# Substitutions in a nanobody designed against a PilZ domain-containing protein

The target is a PilZ domain-containing protein from Pseudomonadota.

Target sequence: MKDTHRIEPREQVTLSLQLIGGGSGVIRDISASGLYFETDSEQQVGSLIDFEIELDTPGGPMKFKAQGQIVRIEPQGGRAGVGVKLLASRLVPVE

Starting nanobody, numbered sequentially along the chain: EVQLQASGGGFVQPGGSLRLSCAASGYTLSDYPVGWFRQAPGKEREFVSAINPPSVGGTYYADSVKGRFTISRDNSKNTVYLQMNSLRAEDTATYYCAPIDLDFLRYAALGEDYWGQGTQVTVSS

Predicted complex (target, then binder):
Amino acid sequence: MKDTHRIEPREQVTLSLQLIGGGSGVIRDISASGLYFETDSEQQVGSLIDFEIELDTPGGPMKFKAQGQIVRIEPQGGRAGVGVKLLASRLVPVE
Amino acid sequence: EVQLQASGGGFVQPGGSLRLSCAASGYTLSDYPVGWFRQAPGKEREFVSAINPPSVGGTYYADSVKGRFTISRDNSKNTVYLQMNSLRAEDTATYYCAPIDLDFLRYAALGEDYWGQGTQVTVSS
Repeated sequence: MKDTHRIEPREQVTLSLQLIGGGSGVIRDISASGLYFETDSEQQVGSLIDFEIELDTPGGPMKFKAQGQIVRIEPQGGRAGVGVKLLASRLVPVE
Repeated sequence: EVQLQASGGGFVQPGGSLRLSCAASGYTLSDYPVGWFRQAPGKEREFVSAINPPSVGGTYYADSVKGRFTISRDNSKNTVYLQMNSLRAEDTATYYCAPIDLDFLRYAALGEDYWGQGTQVTVSS
């Protein structure tokens, strides 16, 4: 019998997100069409946000710059949990 | 399953050239950045080059390949190319291409293996 090593533990993504214009968040989940982050910044469903995520890649860090639309907001222990649908993105090097 | 397919590797002498191809089916490459990465035996995978969607434009190169490698895209063939000139021994590696999409970010954040099969480039005299 083949032994599979695909054990999918329940792990929360932890990745910092920087909002353009100020504020920050912690990404907790990423899917094919969007992401979910927690933040202290006020957000509004339907708003467009611009943000960056720094990727620690071998050979140097890179930035994922993106625009998304907020589609959901929910309370998360005194902070906001924010669901975002991704609209546009680009990759740029960190100088 | 939708994956980008890297091809065009081979054996070449120092100073030689190769052109790698990165093709997809069922996936529109113009929606996201496309990156080339490489991994030599015993080393970590490293960024080589990226091309942004046509709507925003821009190409980027690691310092080690600037002036020698050129990334391009042919949207009619849904294909991205990496033209590698003036090849050196340190360019020997397995080369991978990938869309820089949300799946890429998720796998990178979780430390999971995202990469499909690469194409081997060997530069040796």

All structures and changes in binding described here come from computation, not experiment.

## 1. p.Tyr32Ile/p.Leu102Ala

In the starting design, CDR1 Tyr32 rests against target Leu86, while CDR3 Leu102 contacts both that leucine and the target's Ile30 to Gly34 segment. The variant is predicted to bind far worse, so the start remains the incumbent. No reliable binding position emerges. Alanine may leave a cavity where leucine sat, although the two substitutions cannot be separated.

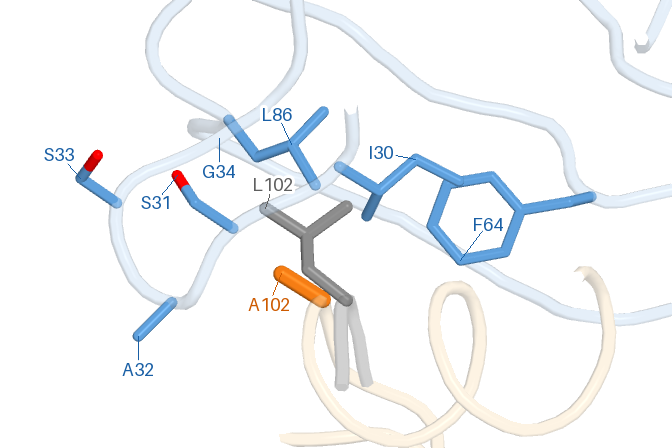
Binder p.Leu102Ala, old side chain gray and new orange, with target Ile30 to Gly34, Phe64 and Leu86 in blue. In every panel, a dashed line is a polar contact in that particular model; the description keeps to bonds found in a majority of the models.

## 2. p.Phe104Tyr/p.Ala108Lys

In CDR3, Phe104 only grazes target Leu55, and Ala108 has no lasting contact. These substitutions are expected to help, and both are carried forward. Tyr104 settles against target Leu55, and Lys108 hydrogen-bonds to the backbone of target Asp56. Keeping the aromatic ring while adding hydrogen-bond donors probably suits this partly polar target loop.

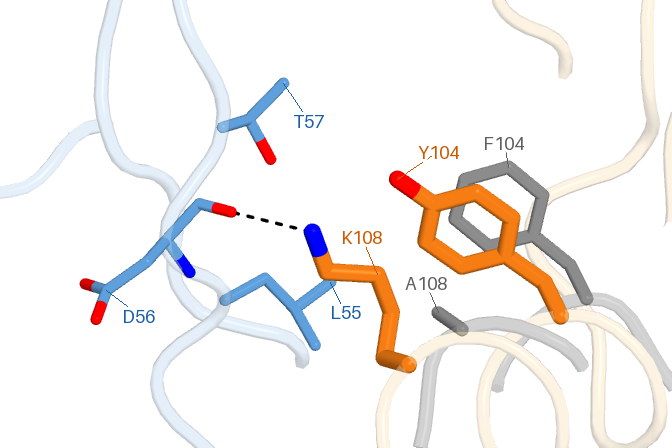
Binder p.Phe104Tyr/p.Ala108Lys with target Leu55, Asp56 and Thr57.

## 3. p.Asp103Leu/p.Leu105Ile

CDR3 Asp103 lacks a regular partner, while Leu105 touches target Leu55 and Phe64. The variant is predicted to bind better and becomes the incumbent. Leu103 meets target Ala32, and Ile105 adds target Ile30 and Ile53 to the earlier contacts. Binder Leu102 also reaches target Phe64, and framework Tyr60 hydrogen-bonds to the target's Leu91 backbone. Fuller coverage of the hydrophobic surface is a likely reason.

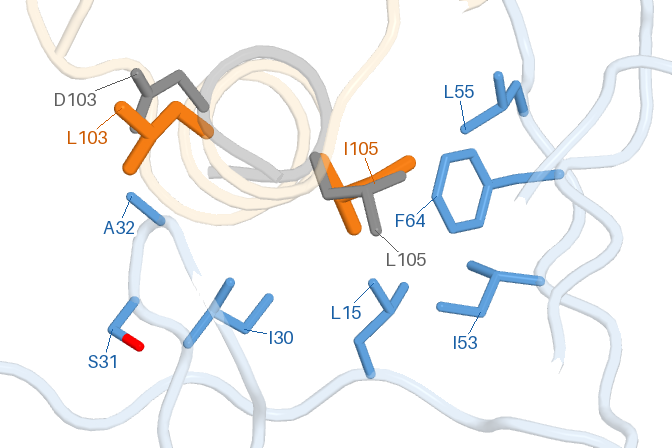
Binder p.Asp103Leu/p.Leu105Ile with target Ile30, Ala32, Ile53, Leu55 and Phe64.

## 4. p.Leu102Ile/p.Leu103Ile

CDR3 Leu102 lies against target Ile30, Ala32 to Gly34, Phe64 and Leu86, with binder Leu103 also touching Ala32. A much weaker binder is expected. Ile102 loses target Ala32 to Gly34, Ile103 contacts target Ser31 and Ala32, and binder Arg106 loses its salt bridge to target Asp29. Isoleucine matches leucine in size but branches nearer the backbone, which suggests that shape matters here.

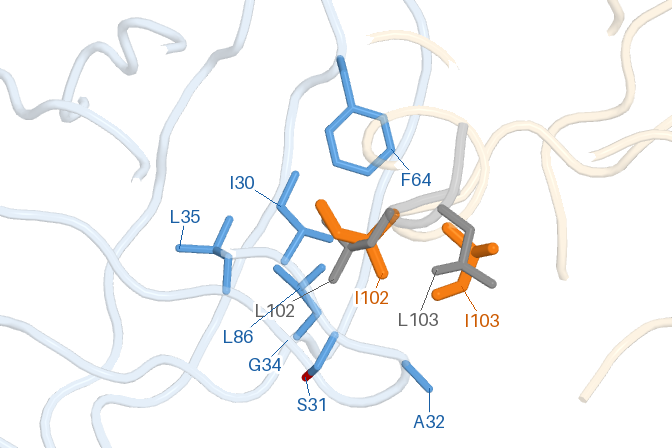
Binder p.Leu102Ile/p.Leu103Ile with target Ile30, Ser31, Ala32, Phe64 and Leu86.

## 5. p.Pro53Val/p.Ile105Leu

CDR2 Pro53 brushes target Ser89, and CDR3 Ile105 sits among target Ile30, Ile53, Leu55 and Phe64. The pair is expected to hurt. Val53 only skims target Ser89 and Arg90, while Leu105 retains just Phe64. Framework Glu46 and Phe47 also lose their interactions with target Pro58. Leucine may fill the hydrophobic patch less well, though removing the proline could contribute.

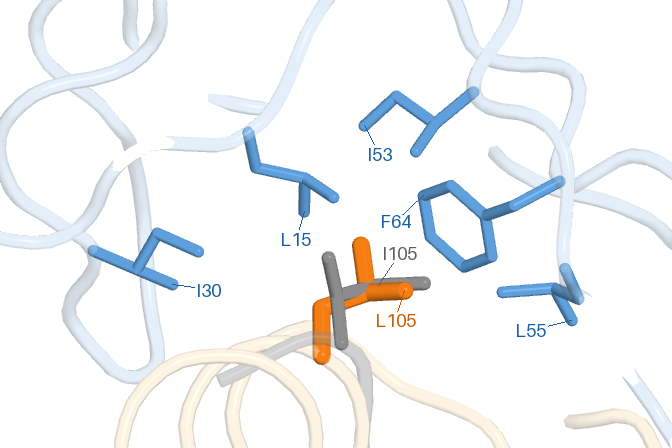
Binder p.Ile105Leu with target Leu15, Ile30, Ile53, Leu55 and Phe64.

## 6. p.Asn52Gly/p.Leu110Phe

CDR2 Asn52 contacts target Arg90 and Leu91 and hydrogen-bonds to the latter's backbone; CDR3 Leu110 touches target Val13. Predicted binding is far worse. The nanobody shifts, with Gly52 disengaged and Phe110 against target Ile30. Binder Phe47 and Tyr60 lose their hydrogen bonds to the target backbone. Either the missing amide or the bulkier ring could drive this movement.

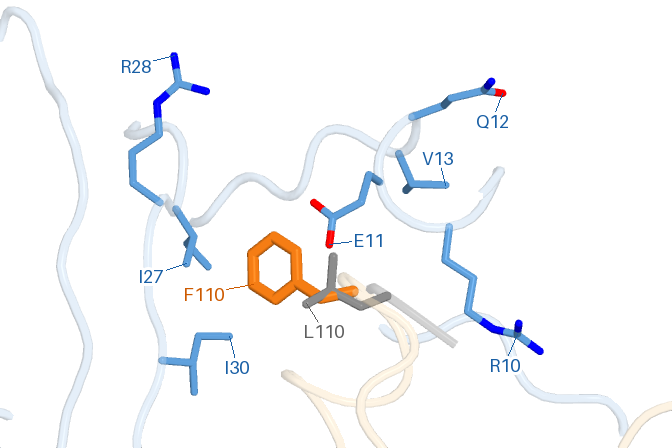
Binder p.Leu110Phe with target Glu11, Val13 and Ile30.

## 7. p.Ile105Glu/p.Leu110Gly

CDR3 Ile105 contacts target Ile30, Ile53, Leu55 and Phe64, and binder Leu110 leans on target Val13. The substitutions are expected to hurt greatly. The complex cannot be modelled with confidence, so no new contacts can be assigned. Burying a carboxylate among hydrophobic residues is probably costly, and glycine removes a contacting side chain while potentially loosening the loop.

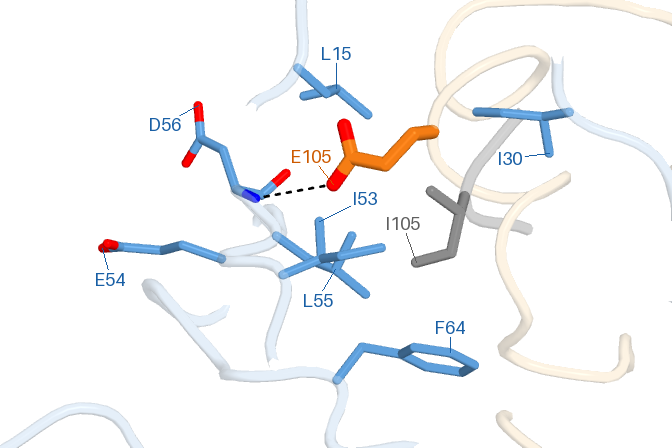
Binder p.Ile105Glu with target Ile30, Ile53, Leu55 and Phe64.

## 8. p.Tyr104Ile/p.Glu112Arg

In the incumbent's CDR3, Tyr104 touches target Leu55 and hydrogen-bonds to target Thr57, whereas Glu112 has no stable partner. This variant is predicted to bind much worse. Arg112 forms a salt bridge with target Glu11, but Ile104 disengages, and binder Phe47 and Tyr60 lose their hydrogen bonds. The new charge pair apparently cannot offset those losses.

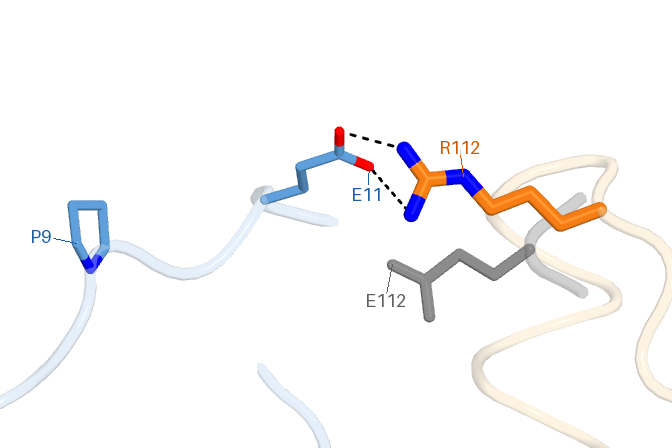
Binder p.Glu112Arg with target Pro9 and Glu11.

## 9. p.Val56Ile/p.Leu102Phe

CDR2 Val56 rests on target Arg90, and CDR3 Leu102 occupies the site lined by target Ile30, Ala32 to Gly34, Phe64 and Leu86. The result is expected to be a far weaker binder. Ile56 keeps its contact, while Phe102 trades target Ala32 and Ser33 for Leu35 and Phe51. Binder Phe47 and Tyr60 again lose their hydrogen bonds, suggesting that accommodating the ring disturbs the wider interface.

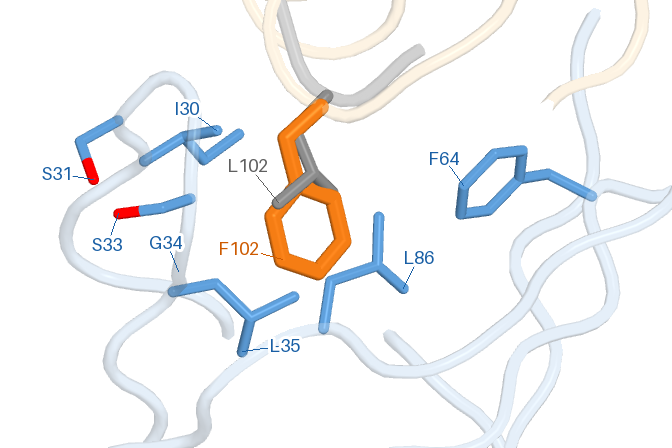
Binder p.Leu102Phe with target Ile30, Gly34, Leu35, Phe64 and Leu86.

## 10. p.Leu103Phe/p.Arg106Met

CDR3 Leu103 touches target Ala32. Binder Arg106 forms a salt bridge with target Asp29, lies against target Ile30 and hydrogen-bonds to its backbone. Replacing both is expected to hurt severely, and no dependable complex is obtained. Methionine cannot reproduce arginine's polar interactions, a plausible cause, although phenylalanine may also crowd the site.

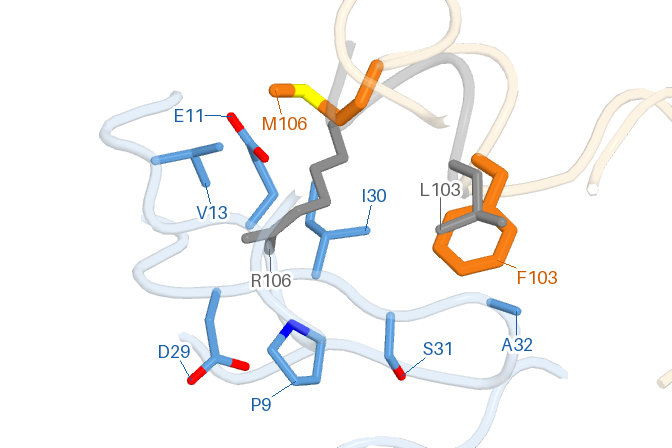
Binder p.Leu103Phe/p.Arg106Met with target Asp29, Ile30, Ser31 and Ala32.

## 11. p.Ala109Phe/p.Glu112Asp

CDR3 Ala109 lightly touches target Val13 and Leu15, and binder Glu112 makes no persistent contact. The variant is predicted to bind far worse. Phe109 engages both target residues more fully and Asp112 stays free, but the binder loses the Arg106 salt bridge, the Phe47 hydrogen bond and Ile105's contact with target Ile30. The ring may wedge CDR3 away from its other partners.

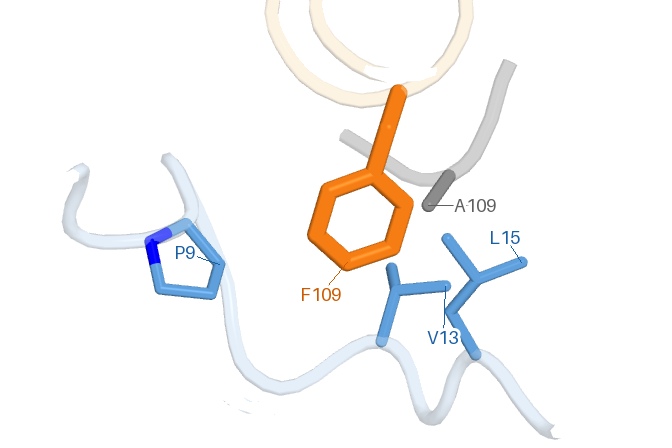
Binder p.Ala109Phe with target Pro9, Val13 and Leu15.

## 12. p.Asn52Tyr/p.Leu102Val

CDR2 Asn52 touches target Arg90 and hydrogen-bonds to target Leu91, while CDR3 Leu102 fills its site around target Ile30 and Gly34. A much weaker binder is expected. The nanobody moves: Tyr52 hydrogen-bonds instead to target Thr57 and the Gly59 backbone, and Val102 loses target Ser33, Gly34 and Leu86. Tyrosine may be too large for the original arrangement, and valine too short.

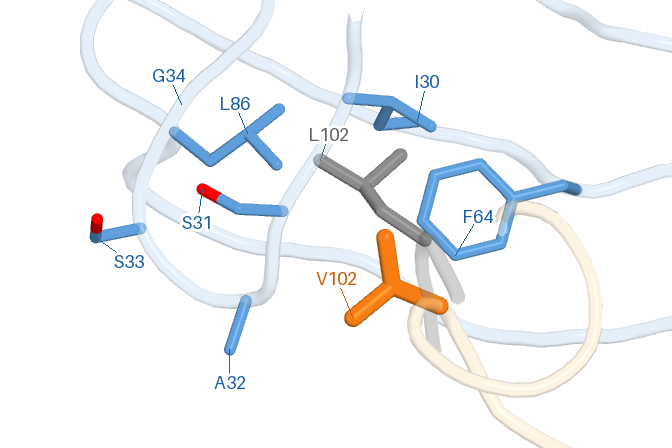
Binder p.Leu102Val with target Ile30 to Gly34, Phe64 and Leu86.

## 13. p.Ala109Tyr/p.Tyr114Phe

In CDR3, Ala109 grazes target Val13 and Leu15, while Tyr114 has no consistent partner. This pair is expected to hurt substantially. Tyr109 presses against both target residues and Phe114 remains unengaged, but the nanobody shifts, losing its Arg106 salt bridge and its Phe47 and Tyr60 hydrogen bonds. Together with step 11, this suggests too little room for an aromatic ring at position 109.

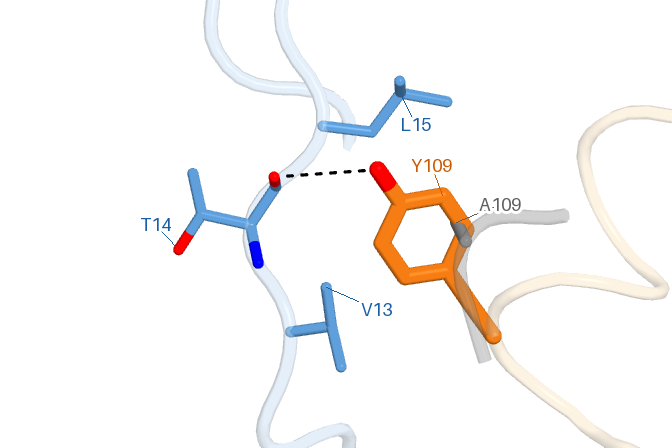
Binder p.Ala109Tyr with target Val13, Thr14 and Leu15.

## 14. p.Asp101Thr/p.Tyr114Leu

CDR3 Asp101 makes marginal contact with target Phe64, and binder Tyr114 is unengaged. The variant is predicted to bind worse. Neither new residue holds a contact. Binder Ile100 gains target Phe64, but Tyr60 loses its hydrogen bond and Ile105 loses target Ile30. The effect is probably indirect, perhaps through the conformation of CDR3.

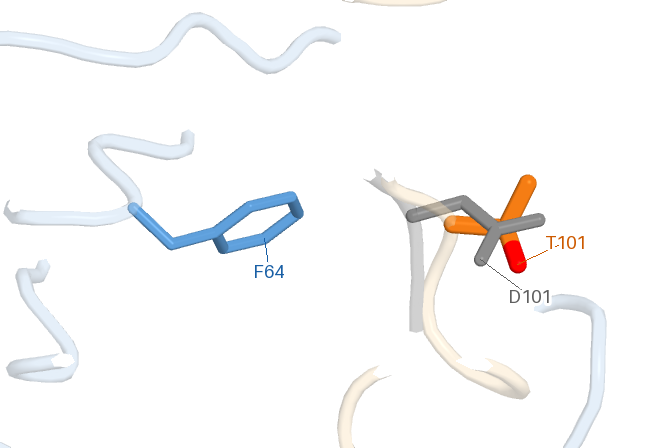
Binder p.Asp101Thr with target Phe64.

## 15. p.Tyr32Val/p.Gly57Asp

In the incumbent, still the design from step 3, neither CDR1 Tyr32 nor CDR2 Gly57 touches the target consistently. The variant is expected to be a stronger binder and becomes the incumbent. Neither new residue engages the target, and framework Glu46 loses contact with target Pro58. The contacts do not explain the gain.

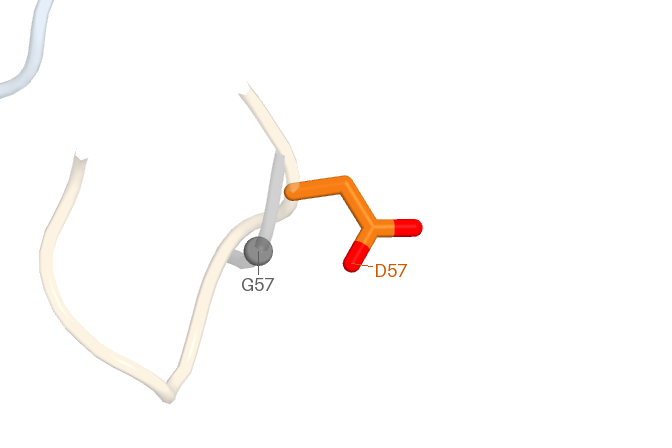
Binder p.Gly57Asp, with no target residue near enough to draw.

## 16. p.Pro33Ala/p.Pro54Ala

CDR1 Pro33 lies against target Arg90 and Leu91, while CDR2 Pro54 has no lasting contact. The substitutions are expected to help, and both are kept. Ala33 retains only target Leu91, and Ala54 remains free. Removing the prolines may let the loops settle more favorably, but no new contact accounts for the improvement.

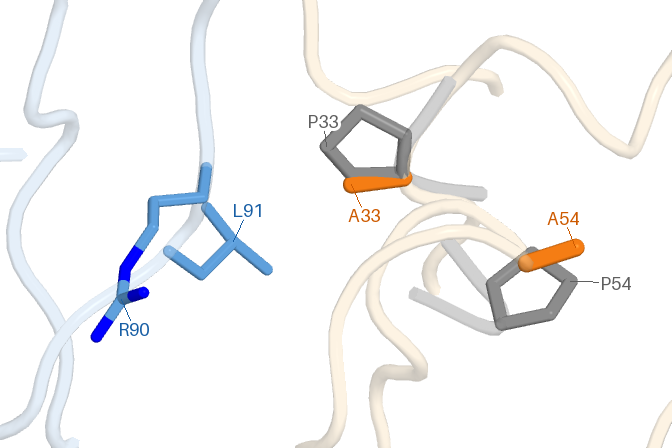
Binder p.Pro33Ala/p.Pro54Ala with target Arg90 and Leu91.

## 17. p.Leu103Asp/p.Ile105Leu

CDR3 Leu103 now contacts target Ser31 and Ala32, and binder Ile105 meets target Ile30, Ile53, Leu55 and Phe64. With the starting residues restored, the design is predicted to bind worse, and the incumbent stays. Asp103 keeps only target Ala32, and Leu105 only target Ile53 and Phe64. Binder Arg106 loses its salt bridge and hydrogen bond, suggesting that the pair from step 3 also helps position this arginine.

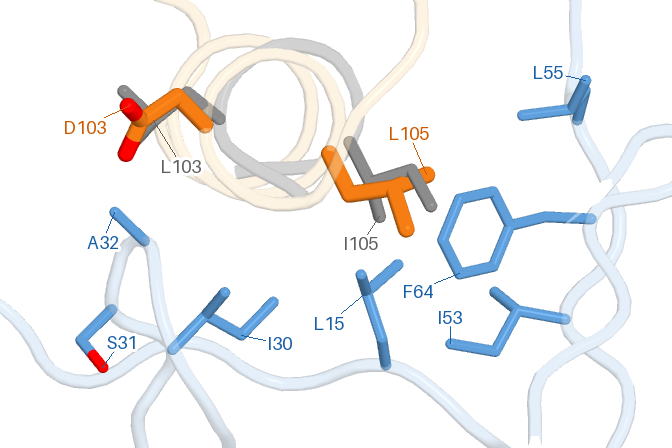
Binder p.Leu103Asp/p.Ile105Leu with target Ile30, Ser31, Ala32, Ile53, Leu55 and Phe64.

## The resulting design

The best design overall comes from step 16 and is predicted to bind far better than the start, with a confidently modelled interface. It carries p.Tyr32Val/p.Pro33Ala/p.Pro54Ala/p.Gly57Asp/p.Asp103Leu/p.Phe104Tyr/p.Leu105Ile/p.Ala108Lys.

Final sequence: EVQLQASGGGFVQPGGSLRLSCAASGYTLSDVAVGWFRQAPGKEREFVSAINPASVDGTYYADSVKGRFTISRDNSKNTVYLQMNSLRAEDTATYYCAPIDLLYIRYKALGEDYWGQGTQVTVSS

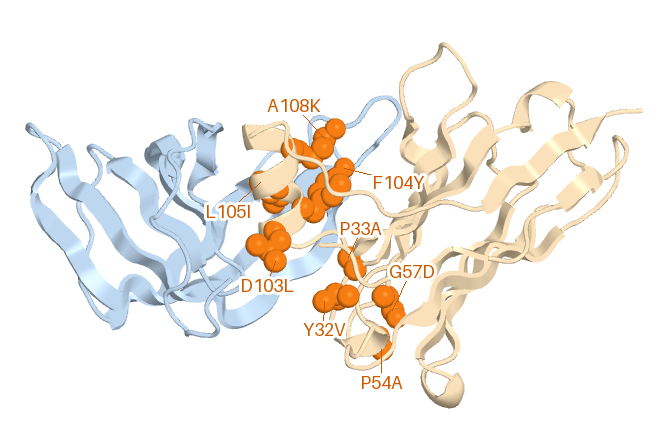
The final complex, with the target pale blue, the binder pale orange and side chains that differ from the start as orange spheres.

## What the predictions favor

Because every step pairs two substitutions, preferences at single positions are inferences. The predictions favor a closely fitted hydrophobic core in CDR3: Leu102 against target Ile30, Gly34, Phe64 and Leu86; Leu103 over target Ser31 and Ala32; and Ile105 among target Ile30, Ile53, Leu55 and Phe64. Binder Ile100 and Leu110 extend this aliphatic surface toward target Leu91 and Val13, respectively.

Around that core, they favor side chains that combine packing with polar bonds: Arg106 for target Asp29 and Ile30, Tyr104 for target Leu55 and Thr57, and Asn52 and Tyr60 for the target's Leu91 backbone. The aromatic framework residue Phe47 covers much of the target's Thr57 to Met62 stretch.

The predictions argue against resizing or rebranching binder Leu102, placing leucine or an acidic residue at 105, putting an aromatic ring at 109, and giving up the polar groups at 52, 104 or 106. They favor keeping this network intact over adding a local contact that disrupts it.